# Antibody Fv variants against a DUF5678 domain-containing protein

The target was a DUF5678 domain-containing protein from the TACK group.

Target sequence: MAVTQDFNWITQRYPELQRKYPSRYIAVKNGKVVASGRDFGKVYDAAVRRVKKDFVTGYILSGEPFVLDTRLQHLHYTV

Starting Fv, with the heavy chain (HC) and light chain (LC) each numbered sequentially: VH: QVQLVQSGAEVKKPGASVKVSCKAFGYTFTSAFIHWVRQAPGQGLEWVGWILPYDGKTNYAQKFQGRVTMTRDTSISTAYMELSRLRSDDTAVYYCARQSPPFPFSFIWGQGTMVTVSS VL: DIQMTQSPSSVSASVGDRVTIACRASESISKFLNWYQQRPGKAPQLLIYAASNLQSGVPSRFSGSGSGTDFTLTINSLQPEDFATYYCQQYFSSPLTFGGGTKLEIK

The predicted pose of the binder on its target:
Amino acid sequence: MAVTQDFNWITQRYPELQRKYPSRYIAVKNGKVVASGRDFGKVYDAAVRRVKKDFVTGYILSGEPFVLDTRLQHLHYTV
Amino acid sequence: QVQLVQSGAEVKKPGASVKVSCKAFGYTFTSAFIHWVRQAPGQGLEWVGWILPYDGKTNYAQKFQGRVTMTRDTSISTAYMELSRLRSDDTAVYYCARQSPPFPFSFIWGQGTMVTVSS
Amino acid sequence: DIQMTQSPSSVSASVGDRVTIACRASESISKFLNWYQQRPGKAPQLLIYAASNLQSGVPSRFSGSGSGTDFTLTINSLQPEDFATYYCQQYFSSPLTFGGGTKLEIK
């Protein structure tokens, strides 16, 4: 569904996200970052206010840009 | 299969420091937050902070800021918590706990390390 | 900081009873609440995550409910091995905070 597409969007653009949102949680819906920050609850609340539900959240690792692999299992979607 | 094994009990005098270790087994050590939580005898659980072993970034509870240092050695999959300027009210069991990716579905706890601070 | 208040602090019950434990957050934490069981001399173990999701390997007699500020852990048909202390814990916002615990005594 749309959530699966957003998960794939994040994985494909992870190096760009590392430059823009290092060491931060993000929330993504329809290929757009709708909230970001260092505190999960604030990011979640902002995403709910802006897009309600069916968004992906995840933690963006700092460091050198790299292509996300399956061993980095810190991304998920909200119900 | 996932397991955290902590260093043994410590007895310290006020003013000293203690360093507790937490060795991880059964998962990719760098990919998950390690939290430290303590429990004074007969008391509840108190969050100390976390470290992300991937990059070594930390977040400490304000109560411990300036006295706690969390580090890791990724070559041996081990996290550390050092608490300095010990007081008698730092007497507690100190737990490490893994926060599983994807965020934040479970804590898996180490067995705990008793730290006793007495004159 | 988000304060977590558990009630009751202790409860005595018999094998086969239904036991309900409450947890209240000082502000909304959405569904981001865990329940832990701690047996004497042991580390806490996760029972329920995200308010209502049963952790793998946990018996179905355990259930959780609630969202926002008010949460409940229920044990249906209490068993002898359920003698322990139970903690709620929010993971919505830093610092992570725990309830004061509920000690469940058999008989």

All structures and outcomes here were computed, so each verdict reflects a prediction rather than a measurement.

## Candidate 1: HC p.Tyr54Phe and HC p.Phe105Trp

Combining HC p.Tyr54Phe with HC p.Phe105Trp was predicted to be neutral, and the starting design remained the parent, the best design so far. In CDR-H2, Phe54 lay against target Leu61 and Phe66 as tyrosine had, suggesting that this packing did not need the hydroxyl. Neither residue at HC 105 in CDR-H3 engaged the target consistently. HC Pro101 lost its contact with target His74.

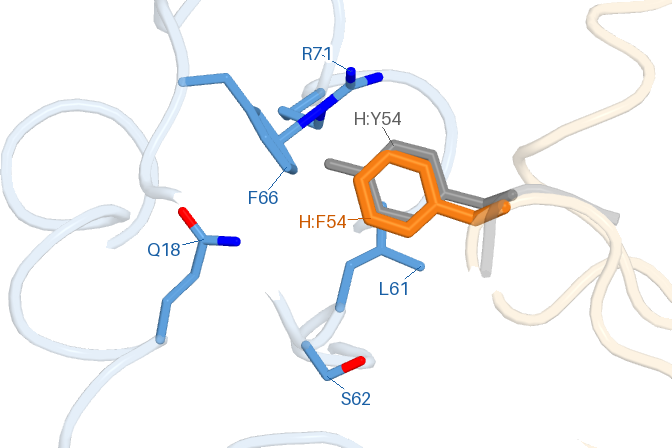
HC p.Tyr54Phe near target Leu61, Ser62 and Phe66, with the old side chain in gray, the new one in orange and target residues in blue. In every panel, a dashed line is a polar contact in that particular model; only those that persist from model to model count as bonds in the text.

## Candidate 2: HC p.Phe103Tyr and LC p.Ser94Lys

The swaps HC p.Phe103Tyr and LC p.Ser94Lys were predicted to be strongly deleterious and were dropped. In the parent, HC Phe103 in CDR-H3 rested on target Phe40, and LC Ser94 in CDR-L3 made a backbone hydrogen bond to target Asp39. The candidate could not be placed reliably on the target, leaving its contacts, and the swap responsible, unknown.

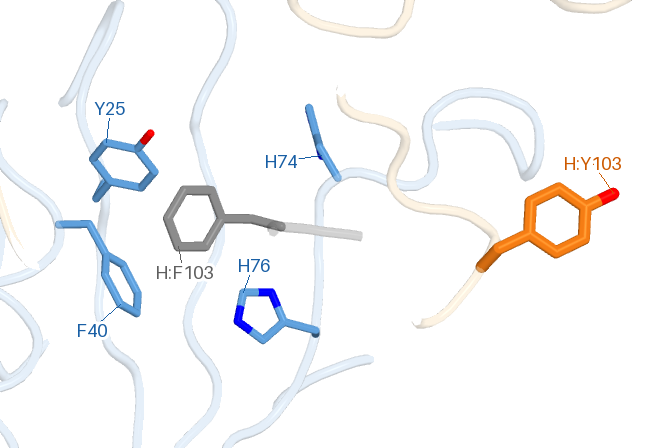
HC p.Phe103Tyr, superimposed on the parent's pose, with target Tyr25, Phe40, His74 and His76.

## Candidate 3: LC p.Ser30Gly and LC p.Ser93Thr

Together, LC p.Ser30Gly and LC p.Ser93Thr were predicted to diminish binding sharply, so the parent stood. Ser30 in CDR-L1 had made no lasting contact, whereas Ser93 in CDR-L3 had sat against target Asp39. No dependable complex emerged. Threonine's extra methyl may have crowded that site, or glycine may have loosened CDR-L1.

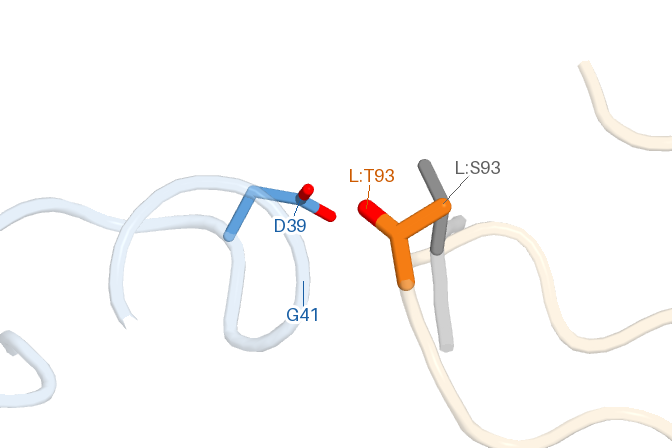
LC p.Ser93Thr, overlaid on the parent's pose, with target Asp39 and Gly41.

## Candidate 4: LC p.Ser93Gly

On its own, LC p.Ser93Gly was predicted to be highly deleterious and was rejected. It removed the side chain that had met target Asp39, and the Fv's placement became uncertain. Serine probably mattered through that contact, or by keeping CDR-L3 less flexible than glycine would.

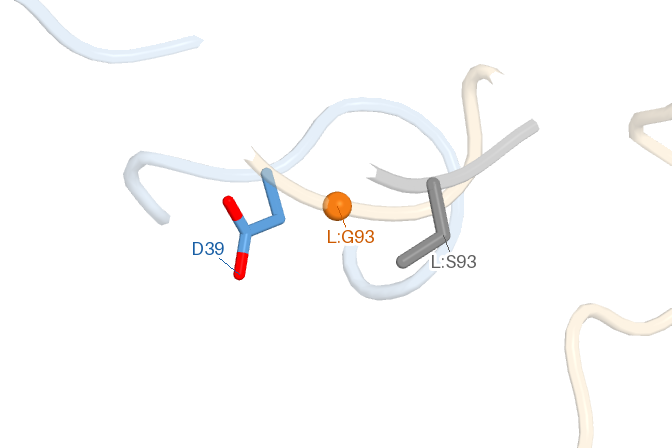
LC p.Ser93Gly beside target Asp39.

## Candidate 5: HC p.Ser31Val and HC p.Pro102Met

Pairing HC p.Ser31Val with HC p.Pro102Met was predicted to boost binding, and this candidate became the parent. In CDR-H1, Ser31 had grazed target Arg71 and Leu72, while Val31 grazed target Leu61. In CDR-H3, the faint contacts of position 102 shifted from target His74, Leu75 and His76 to Leu75, His76 and Tyr77. HC Lys57 also gained a hydrogen bond to target Ser23.

Both new side chains offered nonpolar surface to nonpolar neighbors, but such light contacts did not clearly explain the gain, and neither swap could be credited alone.

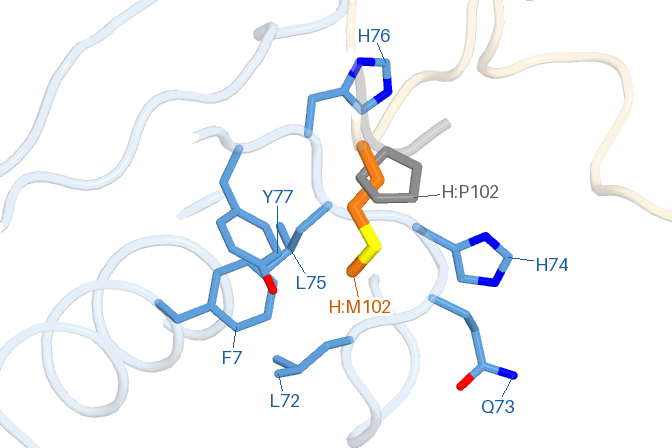
HC p.Pro102Met with target residues including His74, Leu75, His76 and Tyr77.

## Candidate 6: LC p.Ser30Asp and LC p.Phe92Leu

LC p.Ser30Asp with LC p.Phe92Leu was predicted to diminish binding greatly, and neither was kept. In this parent, LC Ser30 hydrogen-bonded to target Asp45. LC Phe92 in CDR-L3 covered the helical target residues Gly41, Lys42 and Asp45, with a main-chain hydrogen bond to Gly41. The candidate found no reliable orientation. Charge repulsion from target Asp45, loss of the flat ring against the helix, or both could have been responsible.

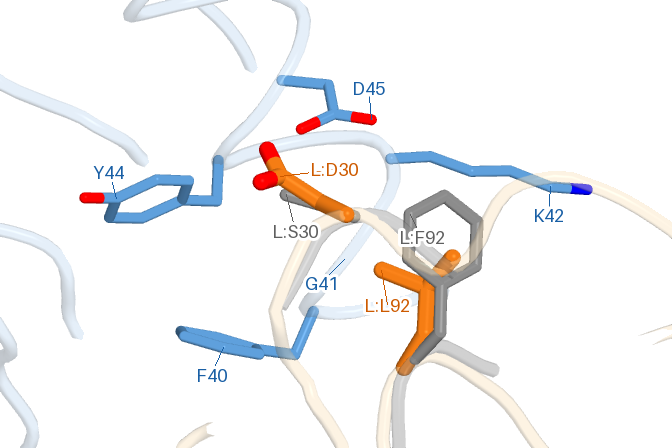
LC p.Phe92Leu and LC p.Ser30Asp, placed on the parent's pose, with target Gly41, Lys42, Tyr44 and Asp45.

## Candidate 7: HC p.Lys57Leu and LC p.Ser30Asp

The candidate carrying HC p.Lys57Leu and LC p.Ser30Asp was predicted to be strongly deleterious and was set aside. Its binding mode was unresolved. Leucine could not supply the side-chain hydrogen bond that lysine offers at this CDR-H2 site, beside target Ser23. LC Asp30 was shared with candidate 6, consistent with repulsion from target Asp45, although it was never tested alone.

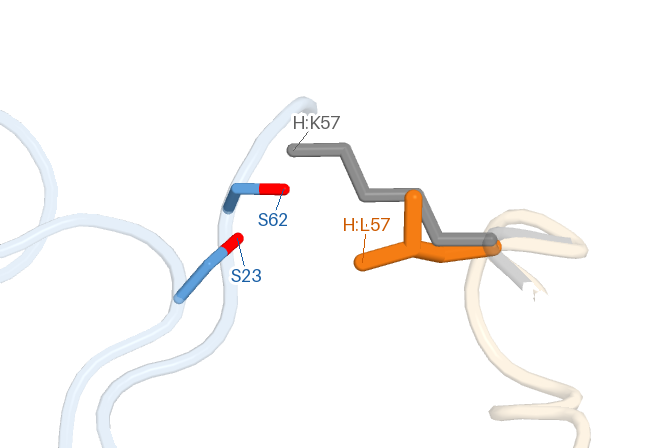
HC p.Lys57Leu, superimposed on the parent's pose, with target Ser23 and Ser62.

## Candidate 8: HC p.Phe33Arg

The single swap HC p.Phe33Arg was predicted to diminish binding severely, leaving the parent in place. Phe33 in CDR-H1 had packed against Tyr59 on a target strand, whereas arginine only brushed target Tyr25, Arg38 and Tyr59. New packing of HC Met102 on target His76 did not compensate. The likely cost was the lost aromatic contact, perhaps compounded by a positive charge near target Arg38.

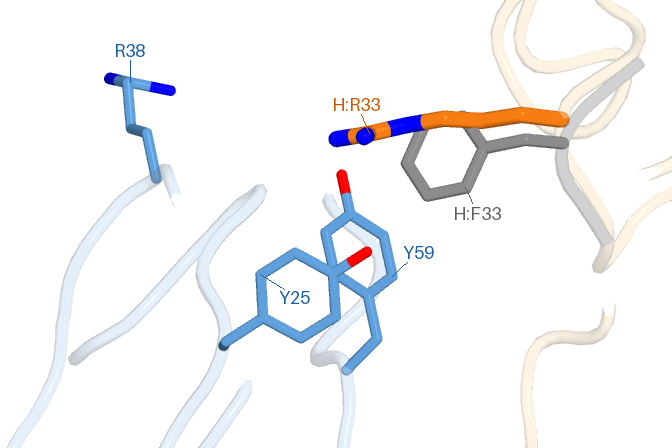
HC p.Phe33Arg with target Tyr25, Arg38 and Tyr59.

## Candidate 9: LC p.Ser30Lys and LC p.Phe92Gln

Introduced jointly, LC p.Ser30Lys and LC p.Phe92Gln were predicted to be highly deleterious and were discarded. The parent had engaged target Asp45 through both positions, but the candidate gave no trustworthy complex. Lysine might have suited that acidic residue, which cast suspicion on trading the LC Phe92 ring for a flexible polar chain. The pairing left this unproven.

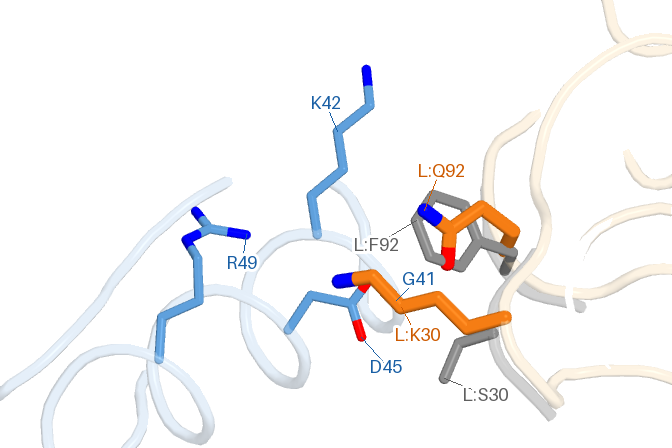
LC p.Phe92Gln and LC p.Ser30Lys, overlaid on the parent's pose, with target Gly41, Lys42, Asp45 and Arg49.

## Candidate 10: HC p.Ala32Tyr

HC p.Ala32Tyr was predicted to be beneficial and was carried forward into a new parent. Alanine at this CDR-H1 position had made no persistent contact, while tyrosine both packed against target His74 and hydrogen-bonded to it. HC Pro101 also settled onto target Tyr59. These additions apparently outweighed the loss of the LC Ser30 bond to target Asp45 and of LC Tyr91 packing on target Phe40.

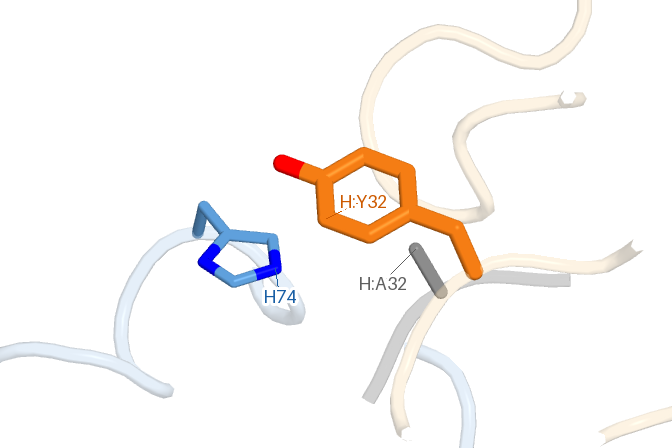
HC p.Ala32Tyr beside target His74.

## Candidate 11: HC p.Tyr32Gln and HC p.Phe105Leu

The combination of HC p.Tyr32Gln and HC p.Phe105Leu was predicted to diminish binding markedly and was not retained. Glutamine did not keep tyrosine's hold on target His74. HC Leu105 reached target Phe40, unlike the phenylalanine before it, and LC Lys31 met target Tyr44. However, HC Met102, Phe103 and Pro104 lost their packing on target His74, Tyr77 and Phe40, respectively. This suggested an unfavorable shift of CDR-H3, to which either swap could have contributed.

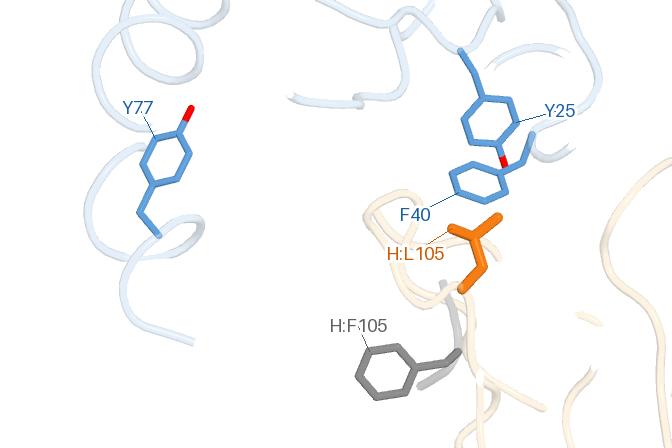
HC p.Phe105Leu with target Tyr25, Phe40 and Tyr77.

## Candidate 12: HC p.Thr28Ile and HC p.Tyr54Arg

HC p.Thr28Ile plus HC p.Tyr54Arg was predicted to be neutral, so the parent was unchanged. Ile28 in CDR-H1 reached target Leu72, where threonine had made no stable contact. HC Arg54 preserved the packing on target Leu61 and Phe66 and hydrogen-bonded to the backbone of target Ser62 and Glu64. HC Val31 and LC Tyr91 gained packing on target Leu61 and Phe40, respectively. Why the added contacts brought no advantage was unclear.

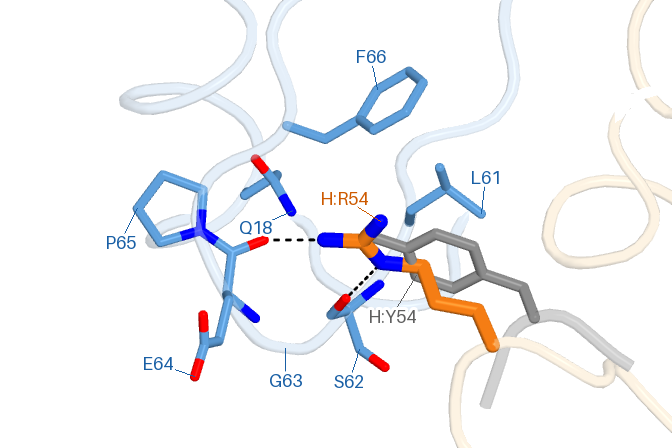
HC p.Tyr54Arg with target Gln18 and the segment from Leu61 to Phe66.

## Candidate 13: HC p.Asp55Asn and LC p.Phe92His

As a pair, HC p.Asp55Asn and LC p.Phe92His were predicted to be severely deleterious and went no further. Asp55 in CDR-H2 had hydrogen-bonded to target Ser62, and LC Phe92 had lain along target Gly41, Lys42 and Asp45. The candidate's placement was too uncertain to interpret. Asparagine may have been a weaker acceptor, or the smaller, more polar histidine ring a poorer cover for the helix.

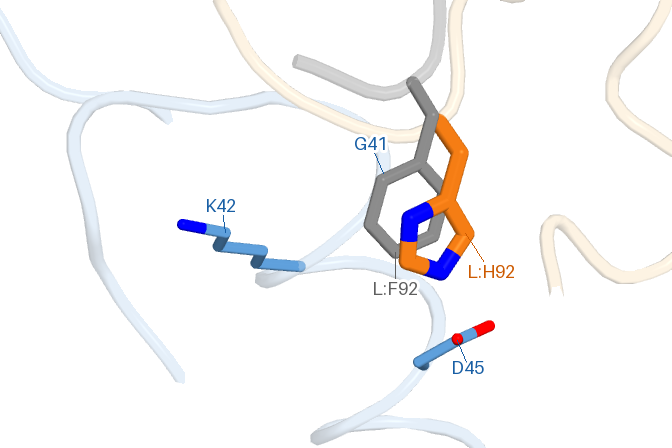
LC p.Phe92His, placed on the parent's pose, with target Gly41, Lys42 and Asp45.

## Candidate 14: LC p.Phe92Tyr and LC p.Ser94Asp

The swaps LC p.Phe92Tyr and LC p.Ser94Asp were predicted to boost binding, and both passed into the parent. Tyrosine kept the helix packing and the main-chain bond to target Gly41, and added a hydrogen bond to target Asp45. LC Asp94 retained the backbone bond to target Asp39, although it brought like charges close together.

Elsewhere, HC Tyr54 gained packing on target Glu64, while HC Tyr32 and Met102 lost their contacts with target His74. The new hydroxyl was a plausible source of the gain, but its effect was not isolated.

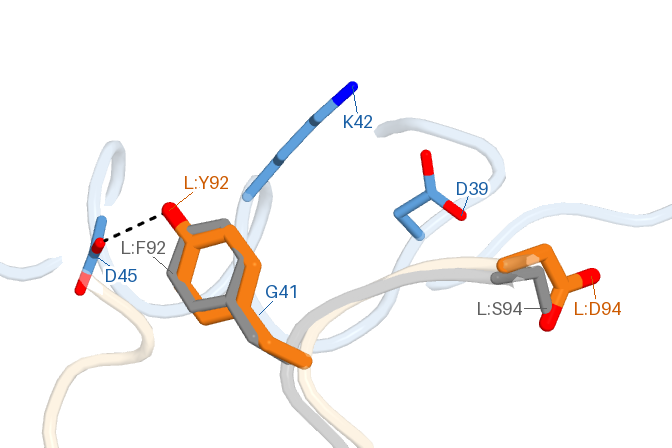
LC p.Phe92Tyr and LC p.Ser94Asp with target Asp39, Gly41, Lys42 and Asp45.

## Candidate 15: HC p.Met102Pro and LC p.Tyr92Phe

The reversions HC p.Met102Pro and LC p.Tyr92Phe were predicted to be deleterious, and the parent was retained. LC Phe92 kept the main-chain bond to target Gly41 and packed on target Tyr44 in place of Lys42, but lost the hydrogen bond to Asp45. HC Pro102 rested on target His76, whereas methionine had skimmed Leu75 and Tyr77.

HC Val31 gained contact with target His74, but HC Tyr54, Lys57 and Pro104 lost interactions with target Glu64, Ser23 and Phe40, respectively. The result supported a role for LC Tyr92, HC Met102 or both.

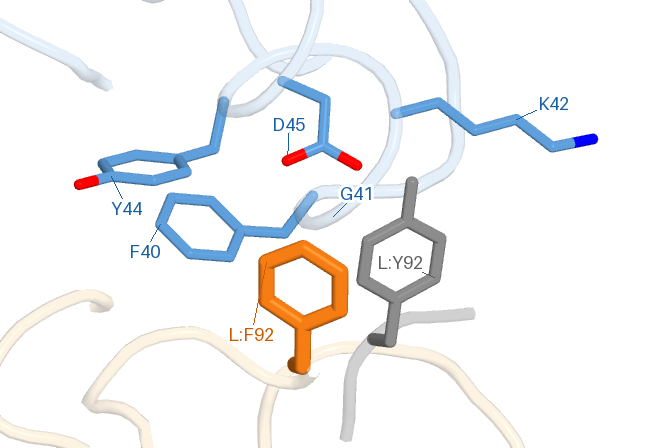
LC p.Tyr92Phe with target Phe40, Gly41, Lys42, Tyr44 and Asp45.

## Final design

Candidate 14 was the best overall and was predicted to bind far better than the starting Fv. It carried p.Ser31Val, p.Ala32Tyr and p.Pro102Met in the HC, and p.Phe92Tyr and p.Ser94Asp in the LC. Its interface was modelled with confidence.

Final sequence: VH: QVQLVQSGAEVKKPGASVKVSCKAFGYTFTVYFIHWVRQAPGQGLEWVGWILPYDGKTNYAQKFQGRVTMTRDTSISTAYMELSRLRSDDTAVYYCARQSPMFPFSFIWGQGTMVTVSS VL: DIQMTQSPSSVSASVGDRVTIACRASESISKFLNWYQQRPGKAPQLLIYAASNLQSGVPSRFSGSGSGTDFTLTINSLQPEDFATYYCQQYYSDPLTFGGGTKLEIK

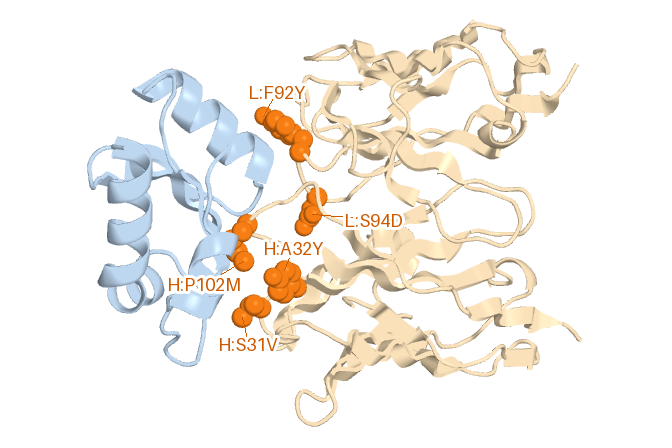
The whole final complex, with the target in pale blue, the Fv in pale orange and side chains that differ from the start as orange spheres.

## What the predictions favored

Along the target helix from Phe40 to Asp45, the predictions favored rings. LC Tyr92 combined packing with hydrogen bonds to target Gly41 and Asp45, while LC Phe32, LC Tyr91 and HC Pro104 gathered around target Phe40. Beside target Asp39, serine was preferred at LC 93, and either serine or aspartate supported the backbone bond at LC 94.

Target Tyr59, Leu61 and Phe66 suited nonpolar and aromatic partners, supplied by HC Val31, Phe33, Leu52, Tyr54 and Pro101. HC Asp55 and Lys57 added hydrogen bonds to target Ser62 and Ser23, and HC Phe103 covered target Leu75 and Tyr77. HC 54 appeared tolerant of other large side chains. Tyrosine was favored over alanine at HC 32, although its contact with target His74 did not persist.

The clearest swaps to avoid were arginine at HC 33 and glycine at LC 93, each tested alone. Paired swaps argued less directly against leucine, glutamine or histidine at LC 92, replacing LC Ser30, and disturbing the hydrogen-bonding residues at HC 55 and 57.